# Editing an antibody Fv against a Bdellovibrio four-helix bundle protein

The site on this four-helix bundle protein from Bdellovibrio sp. 28-41-41 posed a problem of mixed charge. Lysines and arginine on a helix lay beside acidic loops and scattered hydrophobic residues, so a side chain suited to one neighbor could repel the next. All structures and outcomes here were computed, and none was confirmed by experiment.

Target: MAFDGPFDVGRSAYRFFRFRFRTACGLRCGLVIAFGFWMLEKFDAYVVAKEFYQKCKRLELPGILQDQLHRATSSIALNLAEGSGKRTPADQRRFYSISYGSLRECQAILELEDINDPDLKILVNRLGAMLFKLSKKTETKT

Starting Fv: VH: QVQLQQSGPELVRPGASVKMSCKASGYTFTAFWMHWVKQRPGQALEWIGMIGPRSGRTTLNQKFRGKATLNVDKSSNTAYMQLSSLTSEDSAVYYCARLFPPKNYWGQGTTLTVSS VL: DIQMTQSPASLSASVGETVTITCRASENIGNDLTWYQQKQGKSPQLLVYNANRLREGVPSRFSGSGSGTQFSLKINSLQPEDFGGYFCQHESSEPWTFGGGTKLEVK

The predicted pose of the binder on its target:
């Protein structure tokens, strides 16, 4: 489906086409099952990862570490976004584990450069707790 | 306790140059850009530019090219700004700032008076 | 360069009133908008960053809103310490520019 839900685009994407399906519901007409667009801004871990990414961009580090931090911080957010679109919990957790590893890389870079900013530490701790929970599984026991 | 301590007031004649300083403490000086901002009495703030203390790389507002020169001394955690070819339009308070939200830190300002 | 047009330039109000200051960017700046308070003779103090996030310690009667090109700072139930200067600033691209300011005075 192209787009066109009840929302608009200019180039803005979105469609809120919950569209578009009428339930010809057999059981309950009030039950609407819609897989609409997942808004990343409602995914708390992604929002925190984006904030962390933006904050780290304002740092000046030695060239190779600057590049490494940029890649690692973006990797956290991008793998959270990709994982949120996966169909199975196992696939989701695989991407969330990559995000967690990238956060650890960011922590190491910040430590190597003696960056002890309290607000960054708060973000790292918040993001770490979210990623640990997302990447850990206490799956079914059979 | 981040602090930015700026040099004292300057009174200079037109045509001269002045160099003011901003000494940083309480944080990793080389990891954060240092910004410079101008404010004439009763007027809005103007962004002059910024300097990366590790590399010495600068970005200046076009309005201040040829007027302002930014430098750092990493060993003393001090940023410097030189203003050249001074006119009365340069009379203002000049701030250094570490702009890293949510905690922006500003120096106390250096007042420059250009008078005949 | 992105221009920031702030209004009103001056505003008189009484303690207990609610006021709104606006800022318009000449180009889309997303949410890269900061609000400052500046008392006379003092350096600016950050109130709001990322358009709508309050700095820790700023009273909840302050709120920021908007995105793209239109932004507002609202102060509910003004207190005596709220009178002074207010400025917006964008950080979307270089050069960073400030709004012309709003002087909030007691009526």
């Amino acid at each position: 489906m192209a787009f066109d839900g009840p929302f608009d685009v200019g180039r803005s994407a979105y469609r809120f086409f919950r569209f578009r399906f009428r339930t010809a519901c057999g059981l309950r007409c009030g039950l609407v099952i819609a897989f609409g667009f997942w808004m990343l801004e409602k995914f708390d871990a992604y929002v925190v990862a984006k904030e962390f990414y933006q904050k780290c961009k304002r740092l000046e580090l030695p060239g190779i570490l600057q590049d490494q931090l940029h890649r690692a911080t973006s990797s956290i957010a991008l793998n959270l976004a990709e994982g949120s679109g996966k169909r199975t919990p196992a696939d989701q957790r695989r991407f969330y584990s990559i995000s967690y590893g990238s956060l650890r890389e960011c922590q190491a870079i910040l430590e190597l450069e003696d960056i002890n900013d309290p607000d960054l530490k708060i973000l790292v701790n918040r993001l770490g707790a979210m990623l640990f929970k997302l990447s850990k599984k206490t799956e079914t026991k059979t | 306790q981040v602090q930015l301590q700026q040099s004292g007031p300057e009174l200079v004649r037109p045509g001269a140059s002045v160099k003011m300083s901003c000494k940083a403490s309480g944080y990793t000086f080389t990891a954060f850009w240092m910004h410079w901002v101008k404010q004439r009495p009763g007027q809005a703030l103007e962004w002059i530019g910024m300097i990366g203390p590790r590399s010495g790389r600068t970005t200046l507002n076009q309005k201040f090219r040829g007027k302002a020169t930014l430098n750092v001394d990493k060993s003393s955690n001090t940023a410097y700004m030189q203003l050249s070819s001074l006119t009365s339009e340069d009379s203002a308070v000049y701030y250094c700032a570490r702009l890293f939200p949510p905690k922006n830190y500003w120096g106390q300002g250096t007042t420059l008076t250009v008078s005949s | 360069d992105i221009q920031m047009t702030q209004s009103p330039a001056s505003l008189s109000a009484s303690v207990g009133e609610t006021v709104t200051i606006t800022c318009r960017a000449s180009e889309n700046i997303g949410n890269d908008l900061t609000w400052y308070q500046q008392k006379q003779g003092k350096s600016p103090q950050l109130l709001v960053y990322n358009a709508n996030r309050l700095r820790e310690g700023v009273p909840s009667r302050f709120s920021g809103s908007g995105s793209g090109t239109q932004f507002s700072l609202k102060i509910n139930s003004l207190q005596p310490e709220d009178f002074g200067g207010y400025f917006c600033q964008h950080e979307s691209s270089e050069p960073w520019t400030f709004g012309g300011g709003t002087k909030l005075e007691v009526k």

Binder residues are labeled heavy or light and numbered sequentially along each chain.

## Round 1: heavy G52N and light E91S

Heavy G52N with light E91S made predicted binding far weaker. Heavy G52, in CDR-H2, had grazed target E60, while light E91, in CDR-L3, had formed a salt bridge with target R58. The variant had no reliable pose, leaving crowding and the loss of a charge pair as possible causes.

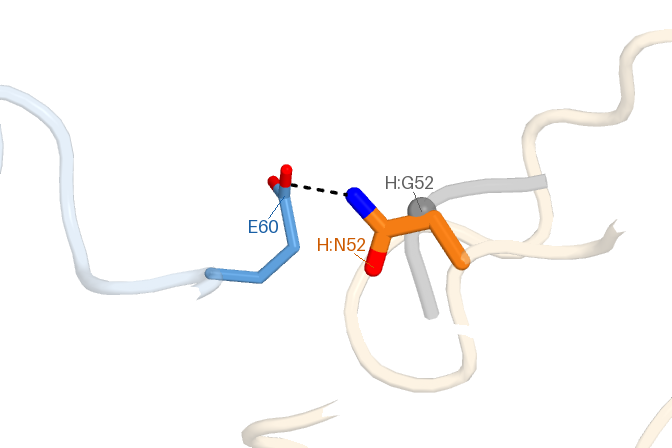
Heavy G52N near target E60, with the old residue gray, the new one orange and the target blue. These views use one predicted model apiece and draw its polar contacts as dashes; the text counts only contacts that most of the models share.

## Round 2: heavy G52A and light Y49K

With heavy G52A and light Y49K, predicted binding was much weaker. Light Y49, a framework residue, had lightly touched target E51. Lysine might have paired with that acid, but the complex could not be modeled with confidence, and neither edit could be blamed alone.

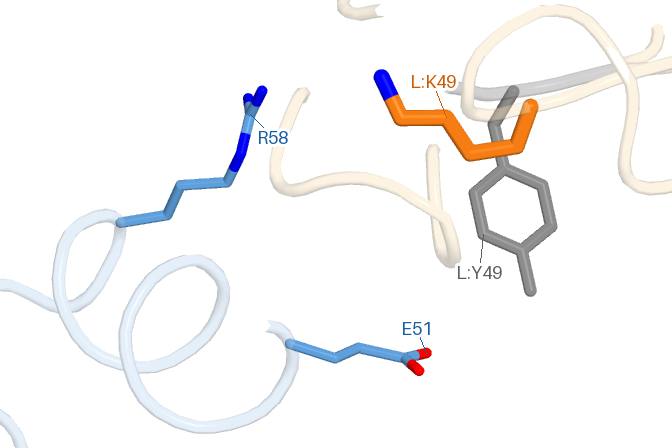
Light Y49K, overlaid on the earlier pose, near target E51 and R58.

## Round 3: heavy G52Y

Heavy G52Y alone weakened predicted binding sharply. No dependable pose emerged, but the result suggested that the space occupied by glycine beside target E60 could not accommodate an aromatic ring, or that the loop needed glycine's flexibility.

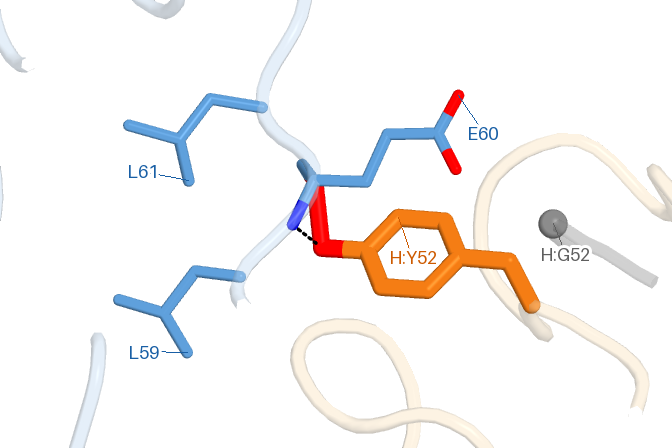
Heavy G52Y beside target L59, E60 and L61.

## Round 4: heavy G52E/S55N

Heavy G52E/S55N gave far weaker predicted binding. Heavy S55 had hydrogen-bonded to target E60 through both backbone and side chain. The variant's placement was uncertain, though a glutamate beside target E60 plausibly added repulsion as well as bulk.

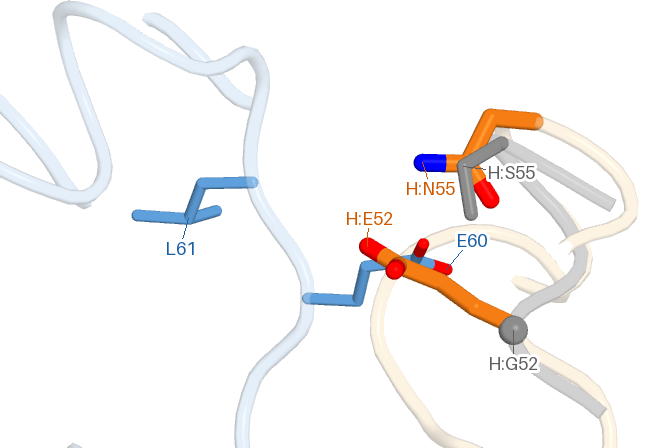
Heavy G52E/S55N, overlaid on the earlier pose, near target E60 and L61.

## Round 5: heavy S55R/R98Y

After heavy S55R/R98Y, predicted binding was much weaker. The edits replaced the serine bonded to target E60 and the CDR-H3 arginine paired with target D117. Either loss could have mattered, and no trustworthy pose distinguished them. The starting Fv remained the working design.

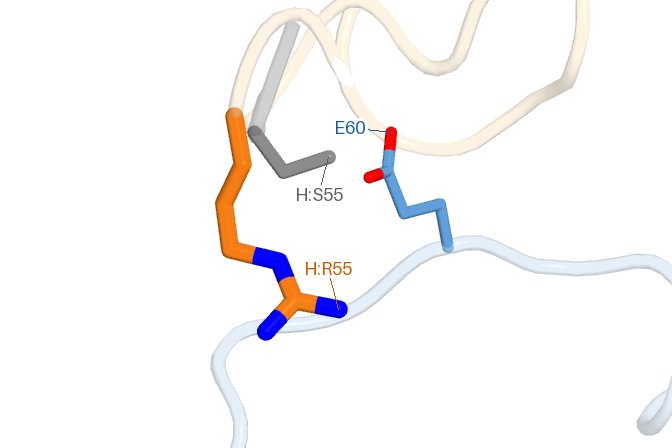
Heavy S55R, overlaid on the earlier pose, beside target E60.

## Round 6: heavy F100Q and light W96D

Heavy F100Q with light W96D left predicted binding about the same, and neither was kept. Heavy F100, in CDR-H3, had rested against target K55, R58, L59, D117 and L120. Glutamine retained the packing against K55 and R58 and added hydrogen bonding to K55, while light D96 lost tryptophan's glancing contact with target R58. The phenyl ring therefore appeared replaceable.

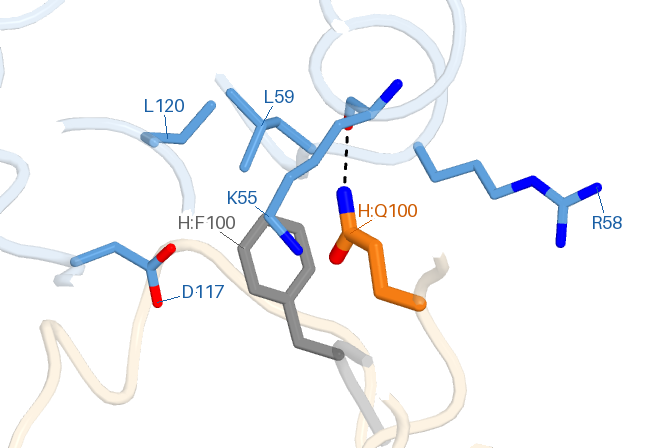
Heavy F100Q among target K55, R58, L59, D117 and L120.

## Round 7: heavy W33L/F100Y

Predicted binding was weaker with heavy W33L/F100Y. Heavy W33, in CDR-H1, had brushed target R58, L59 and E60. Without a reliable pose, the effect of shrinking it could not be separated from that of adding a hydroxyl at heavy 100.

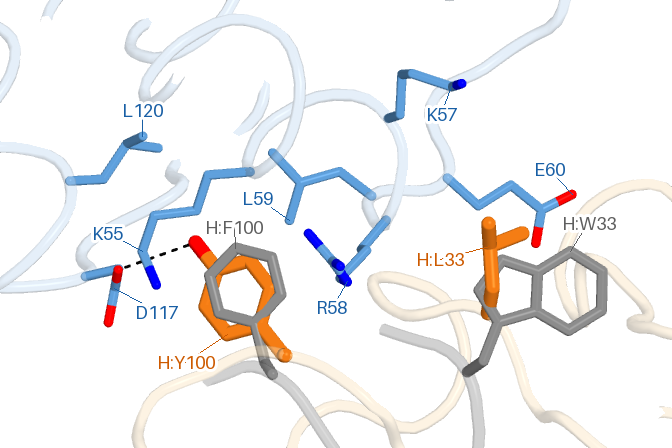
Heavy W33L/F100Y with target K55, K57, R58, L59, E60, D117 and L120.

## Round 8: heavy F100D

Heavy F100D strengthened predicted binding and entered the working design. Aspartate traded the ring's broad packing for a salt bridge with target K55. Elsewhere, heavy V2 met target P118, and heavy T28 gained contacts with target I115 and N116. These gains apparently outweighed two costs at target D119: the new acid lay close to it, and heavy K103 lost its salt bridge there.

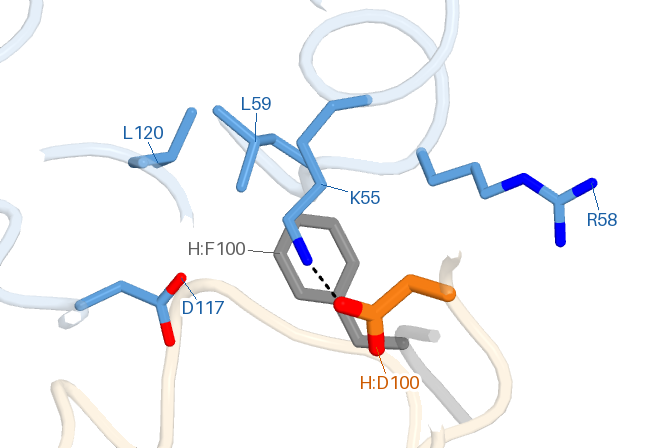
Heavy F100D among target K55, R58, L59, D117 and L120.

## Round 9: heavy R57K

Heavy R57K made little difference to predicted binding and was not retained. Neither side chain at this CDR-H2 position held a steady contact with the target, consistent with a neutral exchange of one positive charge for another.

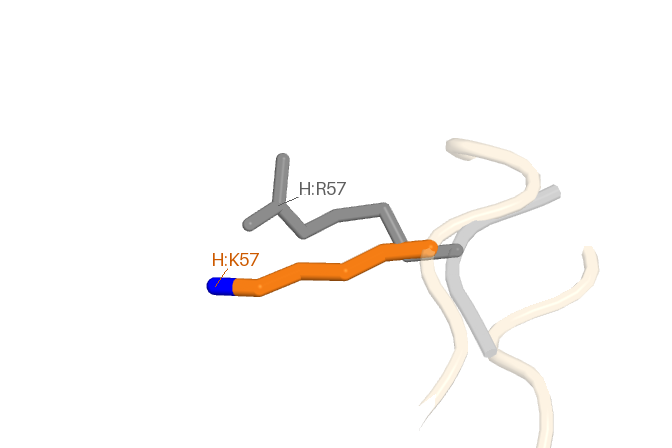
Heavy R57K, with no target residue near enough to draw.

## Round 10: heavy P101I and light N31D

Heavy P101I with light N31D produced stronger predicted binding, and both were carried forward. Isoleucine preserved proline's backbone hydrogen bond to target K55 and extended its packing from target R58 to Q54 and K55. In CDR-L1, light D31 turned a marginal contact with target K50 into a salt bridge. Both changes plausibly suited this helix, whose long side chains offered aliphatic stems and polar or charged tips, but neither was tested alone.

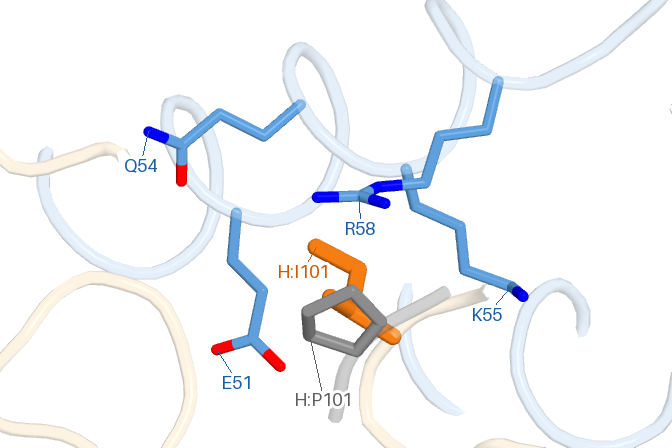
Heavy P101I beside target E51, Q54, K55 and R58.

## Round 11: heavy T28V/R57K

With heavy T28V/R57K, predicted binding was essentially unchanged, and the working design stood. Valine lacked the hydroxyl that had bonded to the backbone of target D114, heavy K57 made no lasting contact, and the pose shifted. That hydrogen bond seemed dispensable.

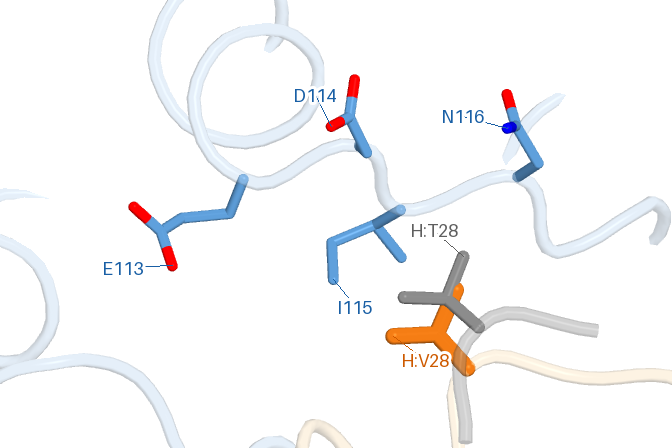
Heavy T28V near target E113, D114, I115 and N116.

## Round 12: heavy A31R/Y105N

Heavy A31R/Y105N greatly weakened predicted binding. Arginine kept alanine's backbone hydrogen bond with target E60 and added a salt bridge to target E113, while heavy N105 lost a faint contact with target D119. However, the pose moved, and heavy T28, F32 and R54 lost contacts with target D114, D117 and L61, respectively. The new charge pair may have come at the expense of the surrounding fit.

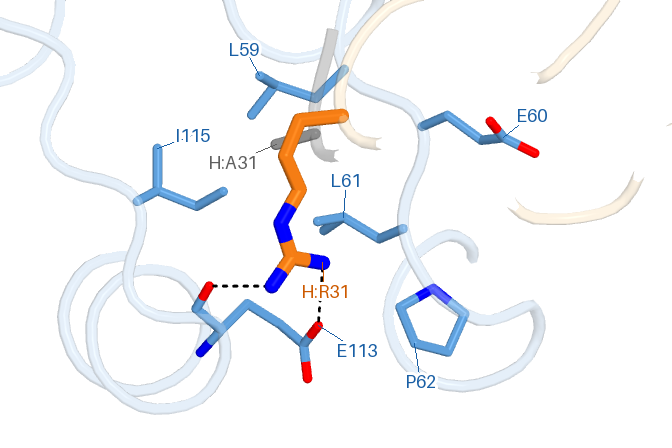
Heavy A31R among target L59, E60, L61, P62, E113 and I115.

## Round 13: heavy D100I and light D31S

Heavy D100I with light D31S left predicted binding far weaker. The salt bridges to target K55 and K50 both disappeared. Heavy I100 lay against target K55 and R58, but neighboring I101 lost its packing on them, and light S31 held no stable contact. Hydrophobic contact seemed a poor substitute for the pair of acids.

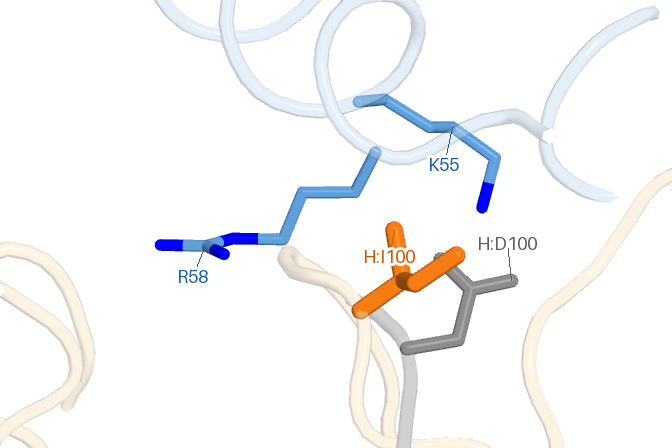
Heavy D100I beside target K55 and R58.

## Round 14: heavy F32Y/K103R

Predicted binding became stronger with heavy F32Y/K103R, and both edits were adopted. In CDR-H1, tyrosine preserved the ring's packing against target L59 and D117 and added a hydrogen bond to D117. Heavy R103 packed and paired with target D119, as lysine had again done in the working design. The hydroxyl offered the more visible explanation, although its effect was not isolated.

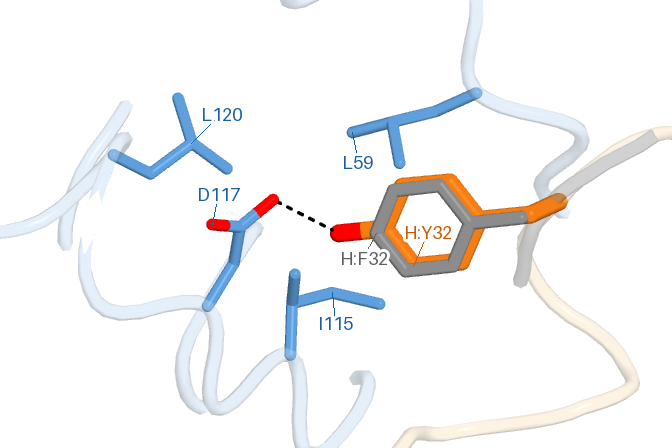
Heavy F32Y, with the old binder overlaid on the new pose, near target L59, I115, D117 and L120.

## Round 15: light D32E

Light D32E left predicted binding about level and was set aside. Aspartate had skimmed target Q54, whereas the longer glutamate formed a salt bridge with target K57. Light R53 also came near target R126, and that repulsion may have offset the gain.

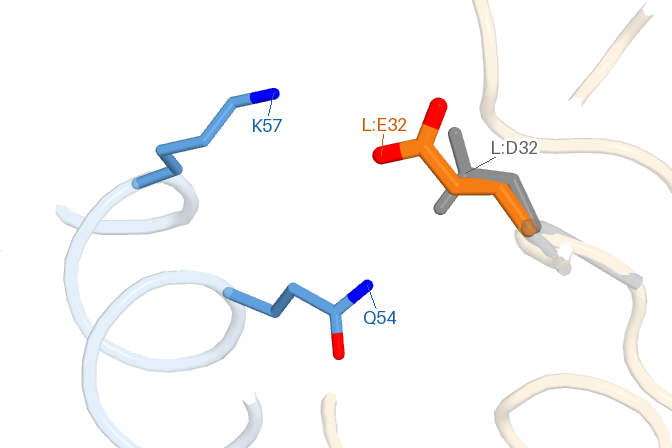
Light D32E near target Q54 and K57.

## The design with heavy F32Y/F100D/P101I/K103R and light N31D

The best design combined the edits from rounds 8, 10 and 14, and its predicted binding was far stronger than that of the starting Fv.

Final Fv: VH: QVQLQQSGPELVRPGASVKMSCKASGYTFTAYWMHWVKQRPGQALEWIGMIGPRSGRTTLNQKFRGKATLNVDKSSNTAYMQLSSLTSEDSAVYYCARLDIPRNYWGQGTTLTVSS VL: DIQMTQSPASLSASVGETVTITCRASENIGDDLTWYQQKQGKSPQLLVYNANRLREGVPSRFSGSGSGTQFSLKINSLQPEDFGGYFCQHESSEPWTFGGGTKLEVK

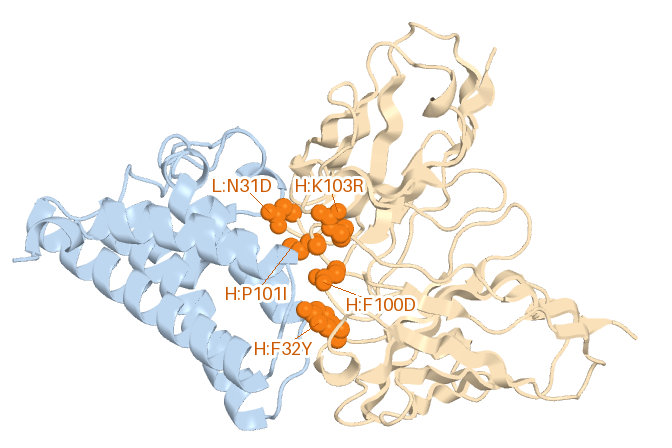
The final complex, with the target pale blue, the binder pale orange and the altered side chains as orange spheres.

## What the predictions favored

Along the basic helix, the predictions favored acids: most clearly heavy D100 against target K55, with light D31 facing target K50 and light E91 facing target R58. Heavy I101 supplied aliphatic packing beside them. Opposite the target's acids, the favored design placed donors and positive charges, with heavy Y32 and R98 at D117, heavy R103 at D119, heavy R54 at E113 and heavy S55 at E60.

The predictions argued against enlarging heavy G52, since every variant that did so fared far worse, although only tyrosine was tested alone. Paired edits that replaced salt-bridging residues with neutral ones also did poorly. A new salt bridge was not sufficient for stronger predicted binding when it came with a displaced pose or a repulsion elsewhere.